# Tuning a minibinder against UPF0280 protein GXZ80_01800

The target is the archaeal UPF0280 protein GXZ80_01800.

Target sequence: MRRWHFEVGETAVTILGDEEFLPVAKESIYRSRDVIERYIRRDPMFGVTLEPYEPEADAPPLIARMCDAAAMAGVGPMASVAGAIAERAVMDMRDAGAEQAVVDNGGDIAFLLKEEVTVALYAGDGLQGLGFRILPRDGIFGLCTSSATIGPSISFGIADAATVISENVALADACATCLGNLVTDHTDEVMSAAVGRIASLPGVEGALALAGGRIALKGRVPELVRAFADRSKITKVEMPGDLGF

Starting binder: MLKIVVDDPELYLRLIESLRRIVLEEGVLDDEILSFMRSIYREAKEKGVEDAEEIKEIIDALVEKFS

Backbone model:
């Protein structure tokens, strides 16, 4: 079991798995980015819209999955991009024979687990050194986080973290973006309504928002454990023509 | 101080049990964990959550053990 860190475009990627599957994951990520880049050139609206987008019938499966997930969350398809890429990478590792694979694409995480893992939780100036204990289950699932105050993602709210769990990782990502947008202040009413709305969407397992020293939770949320984030290990990969994802 | 906002009454006791396990494994009740646990209790009590008394008993036992 190895942990590998590298940078693709503007995004730090962490891969956990046996060394033999690392090239599979990296190739999957580059292929997925190429599919997305070409579709943006074909229809630039896909790459910029903040609203649900209907793809053409011949769109690649990855594009269709991004659009479907984002539409369920009421956001544009690029809100699901990091989750969709991570999900495809874990699927490709599984298809190559992996039993344990984690791809963390800039805070949007896809899991195939035989053994438990820990995901560090950023709580701003609040409670430090906590994380989630992620238990094994059948199939691939995701834990995706959007932040107005941490990381490179675009958010229209004020949340330090907006986290969504789902067996559909593209959906988890799009919903995390939507949740982040819904947290417009850190009052109990706004935060509770936001997690309640997101957790009620079909396919969403649980939702969590952190803002202004407050944490709002709804649904099935993983167990808290002691953990510390390590953001120091990045392997930079030079790529022509950055697309901001 | 982290304040909890919970829309599911079953989450209060689950969070407290998770924090209790951390304290017992580390052998120390740090001030941030204690403050968070007390915030969970306060919210559970204000909302009339059935488990609020059990939460208070768990917190009090930890304080006594590690005082």
């Amino acid at each position: 079991m190895r942990r590998w860190h590298f940078e693709v475009g503007e995004t730090a990627v962490t891969i956990l798995g046996d060394e033999e599957f690392l090239p599979v994951a990296k190739e999957s990520i580059y292929r997925s980015r190429d599919v997305i880049e070409r579709y943006i050139r074909r229809d630039p609206m896909f790459g910029v819209t903040l609203e649900p987008y209907e793809p053409e019938a011949d769109a690649p499966p990855l594009i269709a999955r991004m659009c479907d997930a984002a539409a369920m969350a009421g956001v544009g398809p690029m809100a699901s991009v990091a989750g969709a890429i991570a999900e495809r990478a874990v699927m490709d590792m599984r298809d190559a024979g992996a039993e344990q694979a984690v791809v963390d694409n800039g805070g949007d995480i896809a899991f195939l687990l035989k053994e438990e893992v820990t995901v560090a939780l950023y709580a701003g100036d609040g409670l430090q050194g906590l994380g989630f204990r992620i238990l094994p289950r059948d199939g691939i699932f995701g834990l995706c986080t959007s932040s107005a105050t941490i990381g490179p993602s675009i958010s229209f709210g004020i949340a330090d973290a907006a986290t969504v769990i789902s067996e559909n990782v593209a959906l988890a990502d799009a919903c995390a973006t939507c949740l982040g947008n819904l947290v417009t202040d850190h009052t109990d009413e706004v935060m509770s309504a936001a997690v309640g709305r997101i957790a009620s969407l079909p396919g969403v397992e649980g939702a969590l928002a952190l803002a202004g020293g407050r944490i709002a939770l709804k649904g099935r949320v993983p167990e808290l454990v002691r953990a510390f984030a390590d953001r120091s290990k990045i392997t930079k990969v030079e790529m022509p023509g950055d697309l901001g994802f | 101080m982290l304040k909890i906002v919970v829309d599911d009454p079953e989450l209060y006791l689950r969070l407290i049990e998770s924090l209790r396990r951390i304290v017992l494994e580390e052998g120390v009740l740090d001030d941030e964990i204690l403050s968070f646990m007390r915030s969970i209790y306060r919210e559970a009590k204000e909302k009339g959550v059935e488990d609020a008394e059990e939460i208070k008993e768990i917190i009090d036992a930890l304080v006594e053990k590690f005082s």

All structures and effects described here come from computational prediction, not measurement.

## 1. R14F+I22R

Problem: In the starting binder, our first template, Arg14 hydrogen-bonds to the backbone of target Val221, and Ile22 rests against target Val225 and Arg226. True or false: R14F+I22R changes binding very little.

Solution: False; predicted binding deteriorates sharply, and the mutant cannot be placed reliably. Arg22 may be repelled by target Arg226, though either change could be responsible.

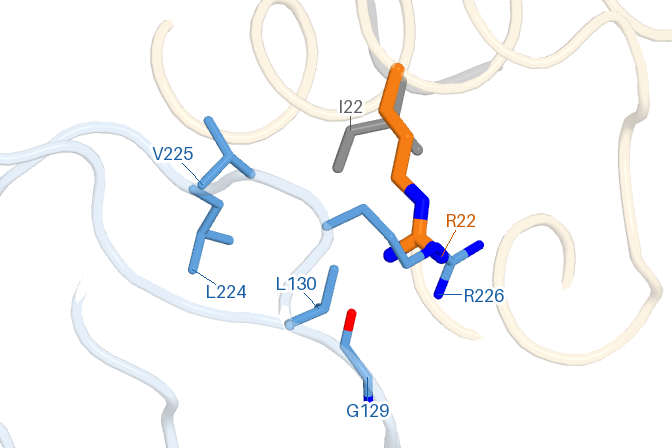
I22R overlaid on the template pose near target Val225 and Arg226, with the old side chain gray, the new one orange and target residues blue. In every panel, a dashed line is a polar contact in that particular model; the text counts only contacts that most of the models share.

## 2. I4L+V5E

Problem: On the binder's strand, Ile4 touches target Ile215. Val5 pairs its backbone with target Ile215 and Leu217 and contacts target Asp188, Ser192, Arg214 and Ala216. Predict how I4L+V5E affects complex formation.

Solution: It is predicted to be strongly disfavoured, with no dependable arrangement. Glutamate probably brings unwelcome negative charge beside target Asp188.

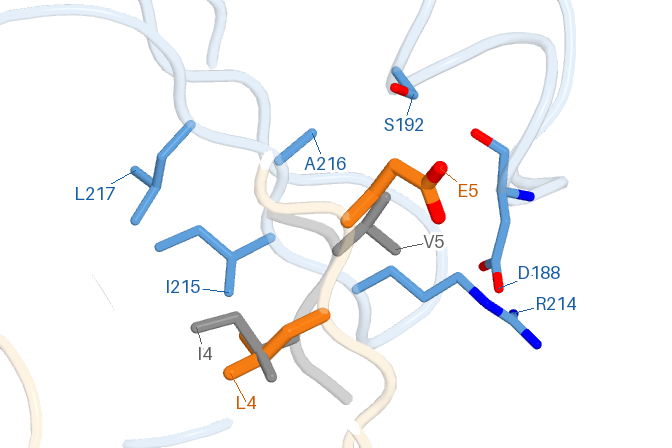
I4L+V5E overlaid on the template pose near target Asp188 and Ile215.

## 3. R14F+I33Y

Problem: Arg14 bonds to target Val221, while Ile33, in the second helix, grazes target Leu127, Leu130 and Arg226. Does R14F+I33Y improve recognition?

Solution: No, predicted recognition worsens, and placement becomes uncertain. Tyrosine may be too bulky, but R14F, shared with mutant 1, is also suspect.

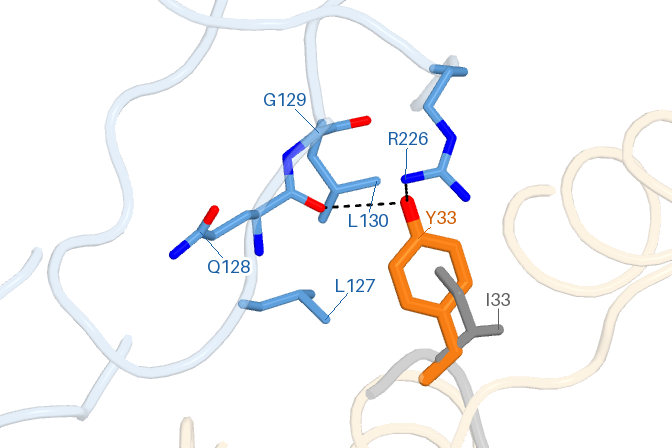
I33Y near target Leu127, Leu130 and Arg226.

## 4. M1S+R38E

Problem: Met1 brushes target Gly213, and Arg38, in the second helix, has no lasting target contact. Is M1S+R38E neutral for binding?

Solution: No, it is predicted to be beneficial, and becomes the template. Ser1 and Glu38 engage the target no more than their predecessors, so contacts leave the gain unexplained.

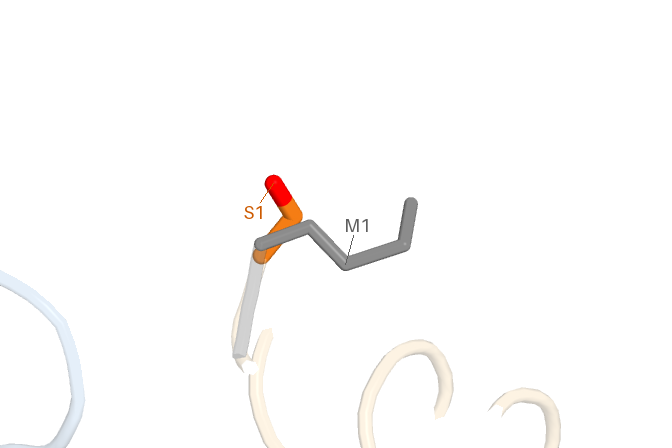
M1S, with no target residue close enough to draw.

## 5. I22V+E32S

Problem: Ile22, in the first helix, meets target Val225 and Arg226; Glu32 skims target Gly126. True or false: I22V+E32S changes binding very little.

Solution: False; predicted binding deteriorates. Both positions keep their partners, but binder Leu2 loses target Arg214 and Ile215. The smaller valine may fill its site less well.

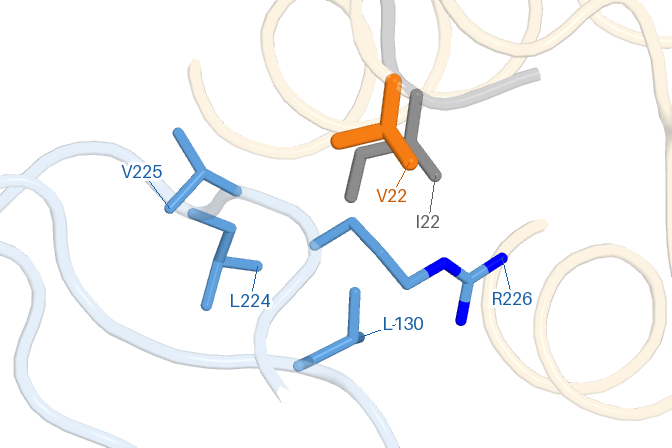
I22V near target Val225 and Arg226.

## 6. V6T+R14M

Problem: Val6, just past the strand, lies against target Leu217; Arg14 has no steady partner in this template. Predict the effect of V6T+R14M on complex formation.

Solution: It is predicted to be strongly favoured, and both changes are kept. Thr6 retains the packing and hydrogen-bonds to the backbone of target Leu217, while Met14 lightly touches target Val221 through Glu223. Threonine adds a hydroxyl within valine's shape, a plausible source of the gain, although neither change is tested alone.

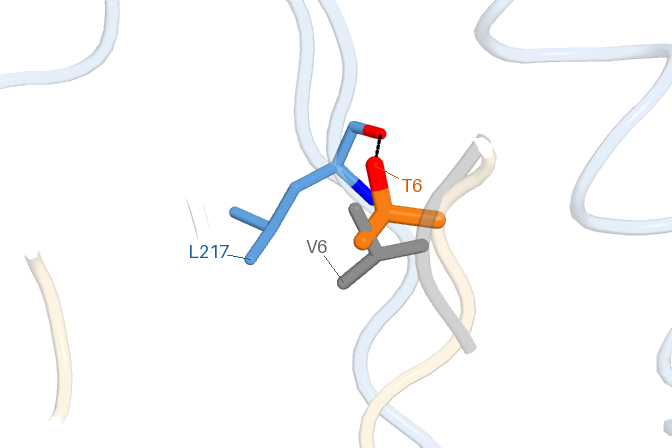
V6T beside target Leu217.

## 7. D8N+I22E

Problem: Loop residue Asp8 grazes target Lys218 and Gly219; Ile22 leans on target Val225 and Arg226. Does D8N+I22E improve recognition?

Solution: No, predicted recognition worsens greatly, leaving no trustworthy pose. Despite the nearby arginine, position 22 seems to need nonpolar bulk more than a complementary charge.

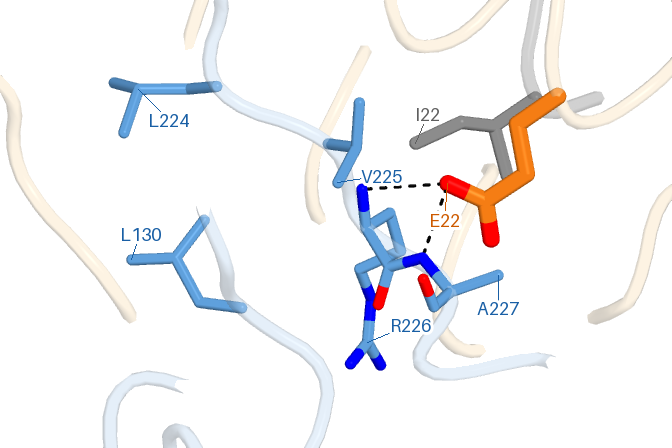
I22E near target Leu224, Val225 and Arg226.

## 8. L15E+E26K

Problem: In the first helix, Leu15 nestles against target Leu217 and Leu224, and Glu26 forms a salt bridge with target Arg226. Is L15E+E26K neutral?

Solution: No, it is predicted to be highly detrimental, and docking is uncertain. Burying a charge between leucines and turning a salt bridge into repulsion could each be costly.

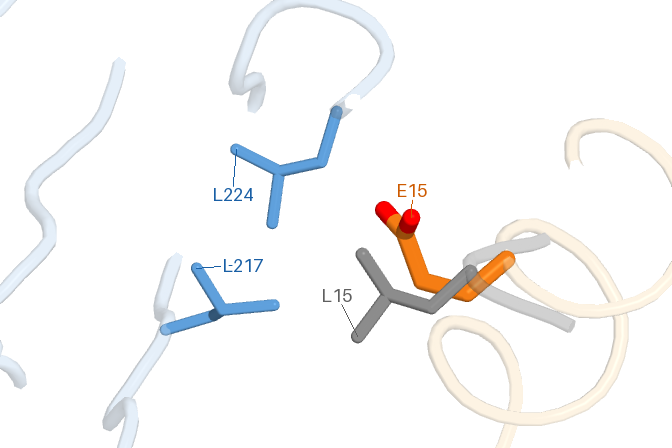
L15E near target Leu217 and Leu224.

## 9. S18L+D30Y

Problem: Ser18, in the first helix, sits against target Leu224; loop residue Asp30 pairs with target Arg226. True or false: S18L+D30Y changes binding very little.

Solution: False; predicted binding deteriorates severely, with no settled placement. Leucine may crowd a tight spot, and tyrosine cannot supply aspartate's charge.

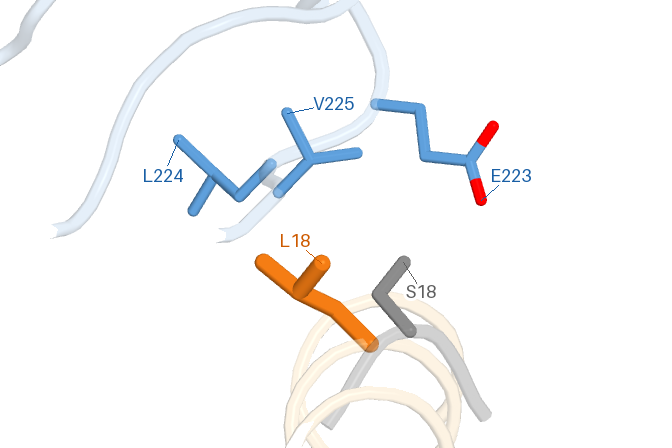
S18L near target Glu223, Leu224 and Val225.

## 10. L19I+E26K

Problem: Leu19 only just reaches target Leu224, while Glu26 bridges to target Arg226. Predict how L19I+E26K affects complex formation.

Solution: It is predicted to be strongly disfavoured, and no reliable complex emerges. E26K now fares badly alongside a conservative change too, strengthening the case against charge reversal.

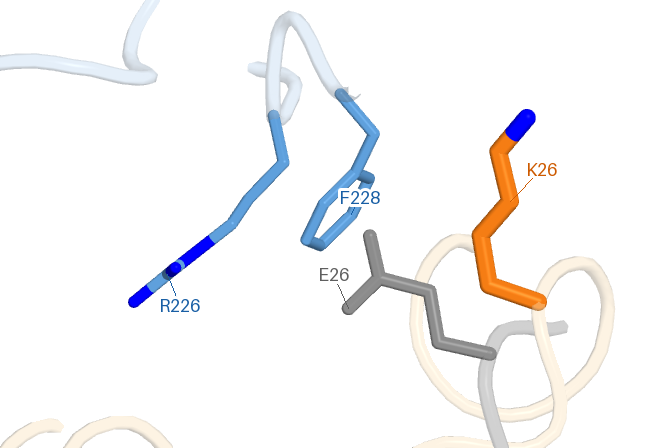
E26K near target Arg226 and Phe228.

## 11. S18A+D30E

Problem: Ser18 contacts target Leu224, and Asp30 makes a salt bridge with target Arg226. Does S18A+D30E improve recognition?

Solution: No; predicted recognition is essentially unaffected, and the template stays. Ala18 brushes target Glu223 and Leu224, and Glu30 keeps the bridge. Compared with mutant 9, this suggests that smallness at 18 and negative charge at 30 suffice.

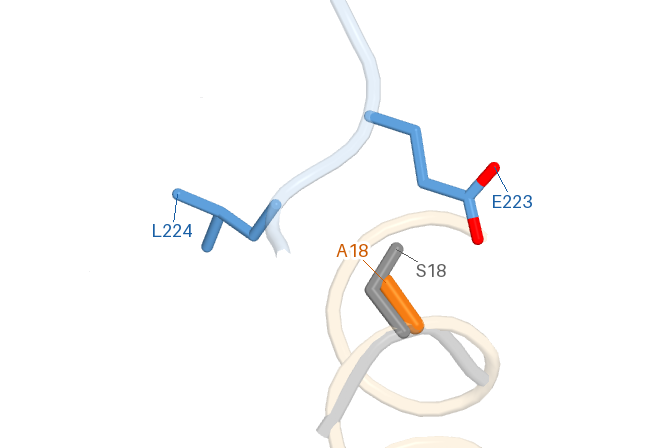
S18A near target Glu223 and Leu224.

## 12. V5A+E32D

Problem: Val5 lies among target Asp188, Ser192, Arg214 and Ala216; Glu32 touches target Gly126. Is V5A+E32D neutral?

Solution: No, it is predicted to be detrimental. Ala5 preserves the backbone pairing but loses target Ser192, and Asp32 only skims target Gly126 and Leu127. Shortening either side chain may loosen the fit.

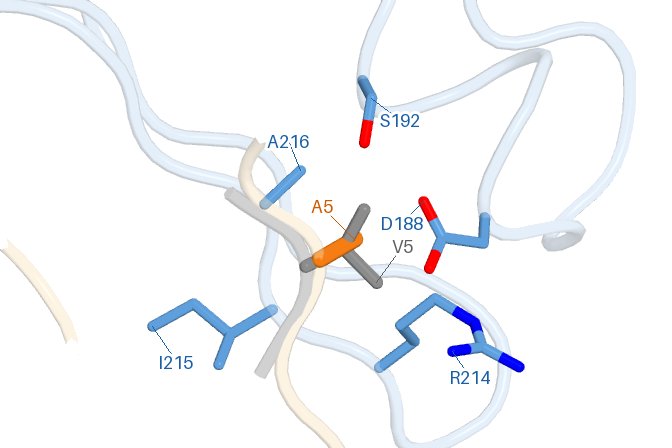
V5A near target Asp188, Ser192 and Ala216.

## 13. S18L+F36Y

Problem: Ser18 adjoins target Leu224, and Phe36, in the second helix, presses against target Leu127 and Ile215. True or false: S18L+F36Y changes binding very little.

Solution: False; predicted binding deteriorates steeply, and the pose is doubtful. Crowding at 18 is again plausible, as is a poorly accommodated hydroxyl at 36.

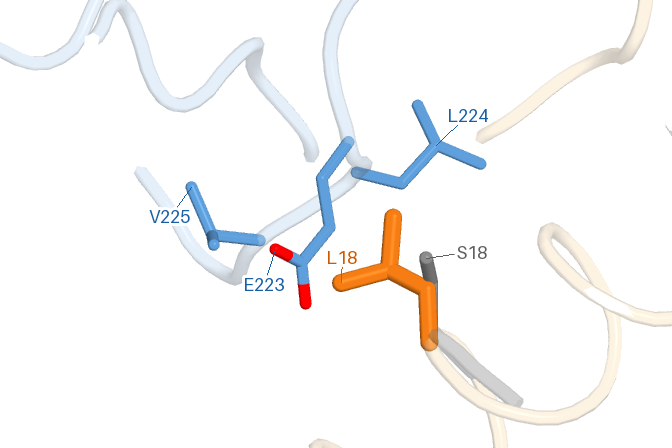
S18L overlaid on the template pose near target Leu224.

## 14. I22T+F36H

Problem: Ile22 contacts target Val225 and Arg226, and Phe36 contacts target Leu127 and Ile215. Predict the effect of I22T+F36H on complex formation.

Solution: It is predicted to be strongly disfavoured, without a credible docked structure. Both changes make greasy side chains more polar, probably weakening hydrophobic packing.

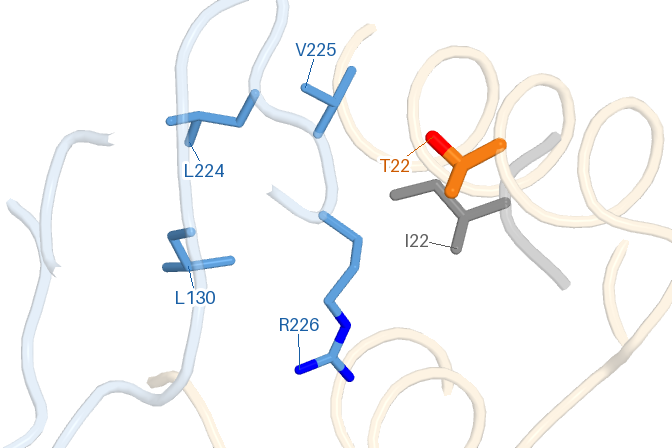
I22T near target Val225 and Arg226.

## 15. L15Q+E26L

Problem: Leu15 meets target Leu217 and Leu224; Glu26 pairs with target Arg226. Does L15Q+E26L improve recognition?

Solution: No, predicted recognition worsens greatly, and placement is unreliable. Unlike mutant 8, this introduces no charged residue, so simply losing the hydrophobic contact, the salt bridge or both appears sufficient.

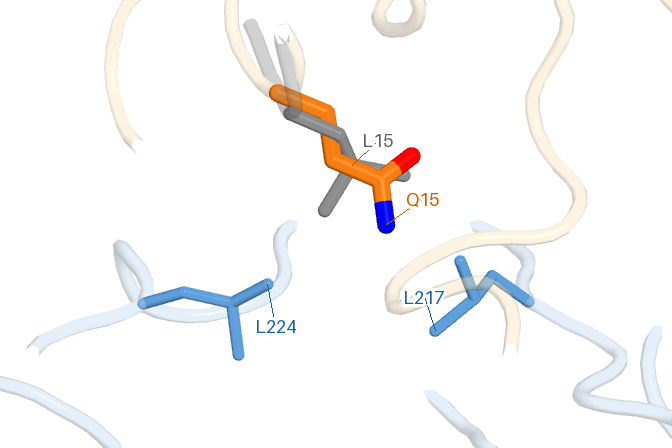
L15Q overlaid on the template pose near target Leu217 and Leu224.

## 16. I4V+T6Y

Problem: Ile4 and Thr6 both touch target Leu217, and Thr6 hydrogen-bonds to its backbone. Is I4V+T6Y neutral?

Solution: No, it is predicted to be highly detrimental. Val4 merely grazes target Ile215. Tyr6 still lies against target Leu217 but loses the hydrogen bond, a likely contributor.

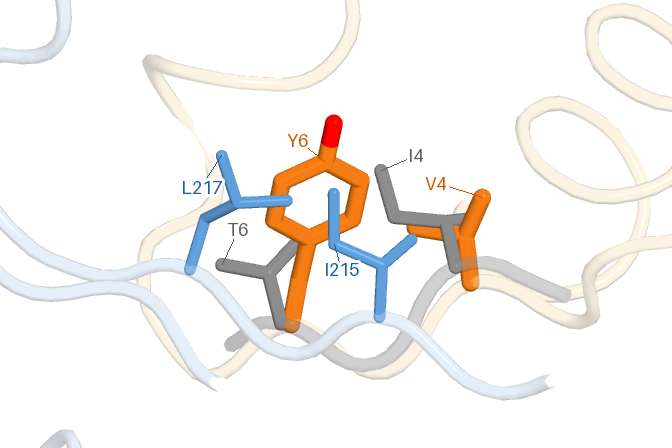
I4V+T6Y near target Ile215 and Leu217.

## 17. I4V+D7E

Problem: Ile4 contacts target Leu217, and loop residue Asp7 forms a salt bridge with target Lys218. True or false: I4V+D7E changes binding very little.

Solution: False; predicted binding improves, making this the template. Glu7 hydrogen-bonds to target Ser192, while binder Asp8 takes over the bridge to target Lys218. Glutamate's longer reach may let the loop hold both partners. Val4 makes only light contact yet appears tolerated, pointing to T6Y as mutant 16's main problem.

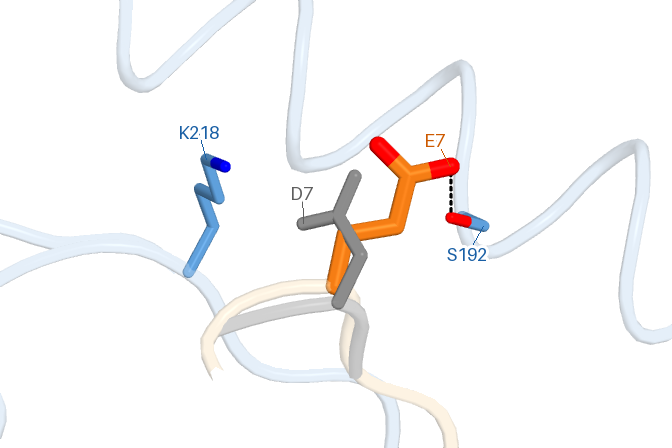
D7E near target Ser192 and Lys218.

## 18. E25D+F36Y

Problem: Glu25, in the first helix, has no persistent target contact; Phe36 rests on target Leu127. Predict how E25D+F36Y affects complex formation.

Solution: It is predicted to be strongly disfavoured. Asp25 remains unengaged, Tyr36 switches to target Leu130, and binder Leu2 loses target Gly213. The hydroxyl may displace the ring, though aspartate could also destabilise the helix.

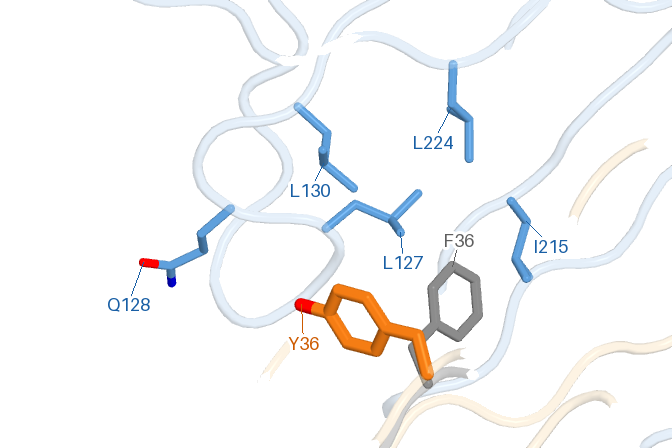
F36Y near target Leu127, Leu130 and Ile215.

## What the target wants

The best design is mutant 17, carrying M1S+I4V+V6T+D7E+R14M+R38E. It has a confidently modelled interface and is predicted to bind far better than the start.

Final binder: SLKVVTEDPELYLMLIESLRRIVLEEGVLDDEILSFMESIYREAKEKGVEDAEEIKEIIDALVEKFS

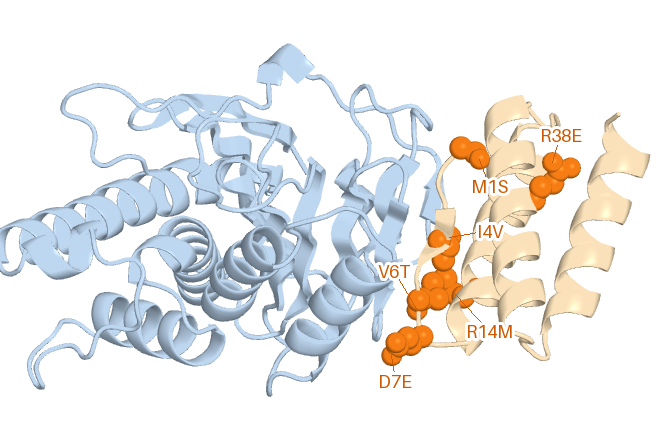
The final complex, with the target pale blue, the binder pale orange and changed side chains as orange spheres.

The predictions favour a binder strand whose Lys3 and Val5 make backbone hydrogen bonds with target Gly213, Ile215 and Leu217. In the following loop, they favour a compact hydrogen-bonding threonine at 6 and acidic residues at 7 and 8, reaching target Ser192 and Lys218.

On the binder's helices, they favour hydrophobic Leu15 against target Leu217 and Leu224, Ile22 against target Val225 and Arg226, and Phe36 against target Leu127. Position 18 does best small, and positions 26 and 30 acidic, facing target Arg226.

Because changes come in pairs, each preference is an inference. With that caution, the predictions argue against shrinking or charging binder positions 5 and 22, adding polarity at 15, 22 or 36, adding bulk at 6 or 18, and removing the negative charge at 26 or 30.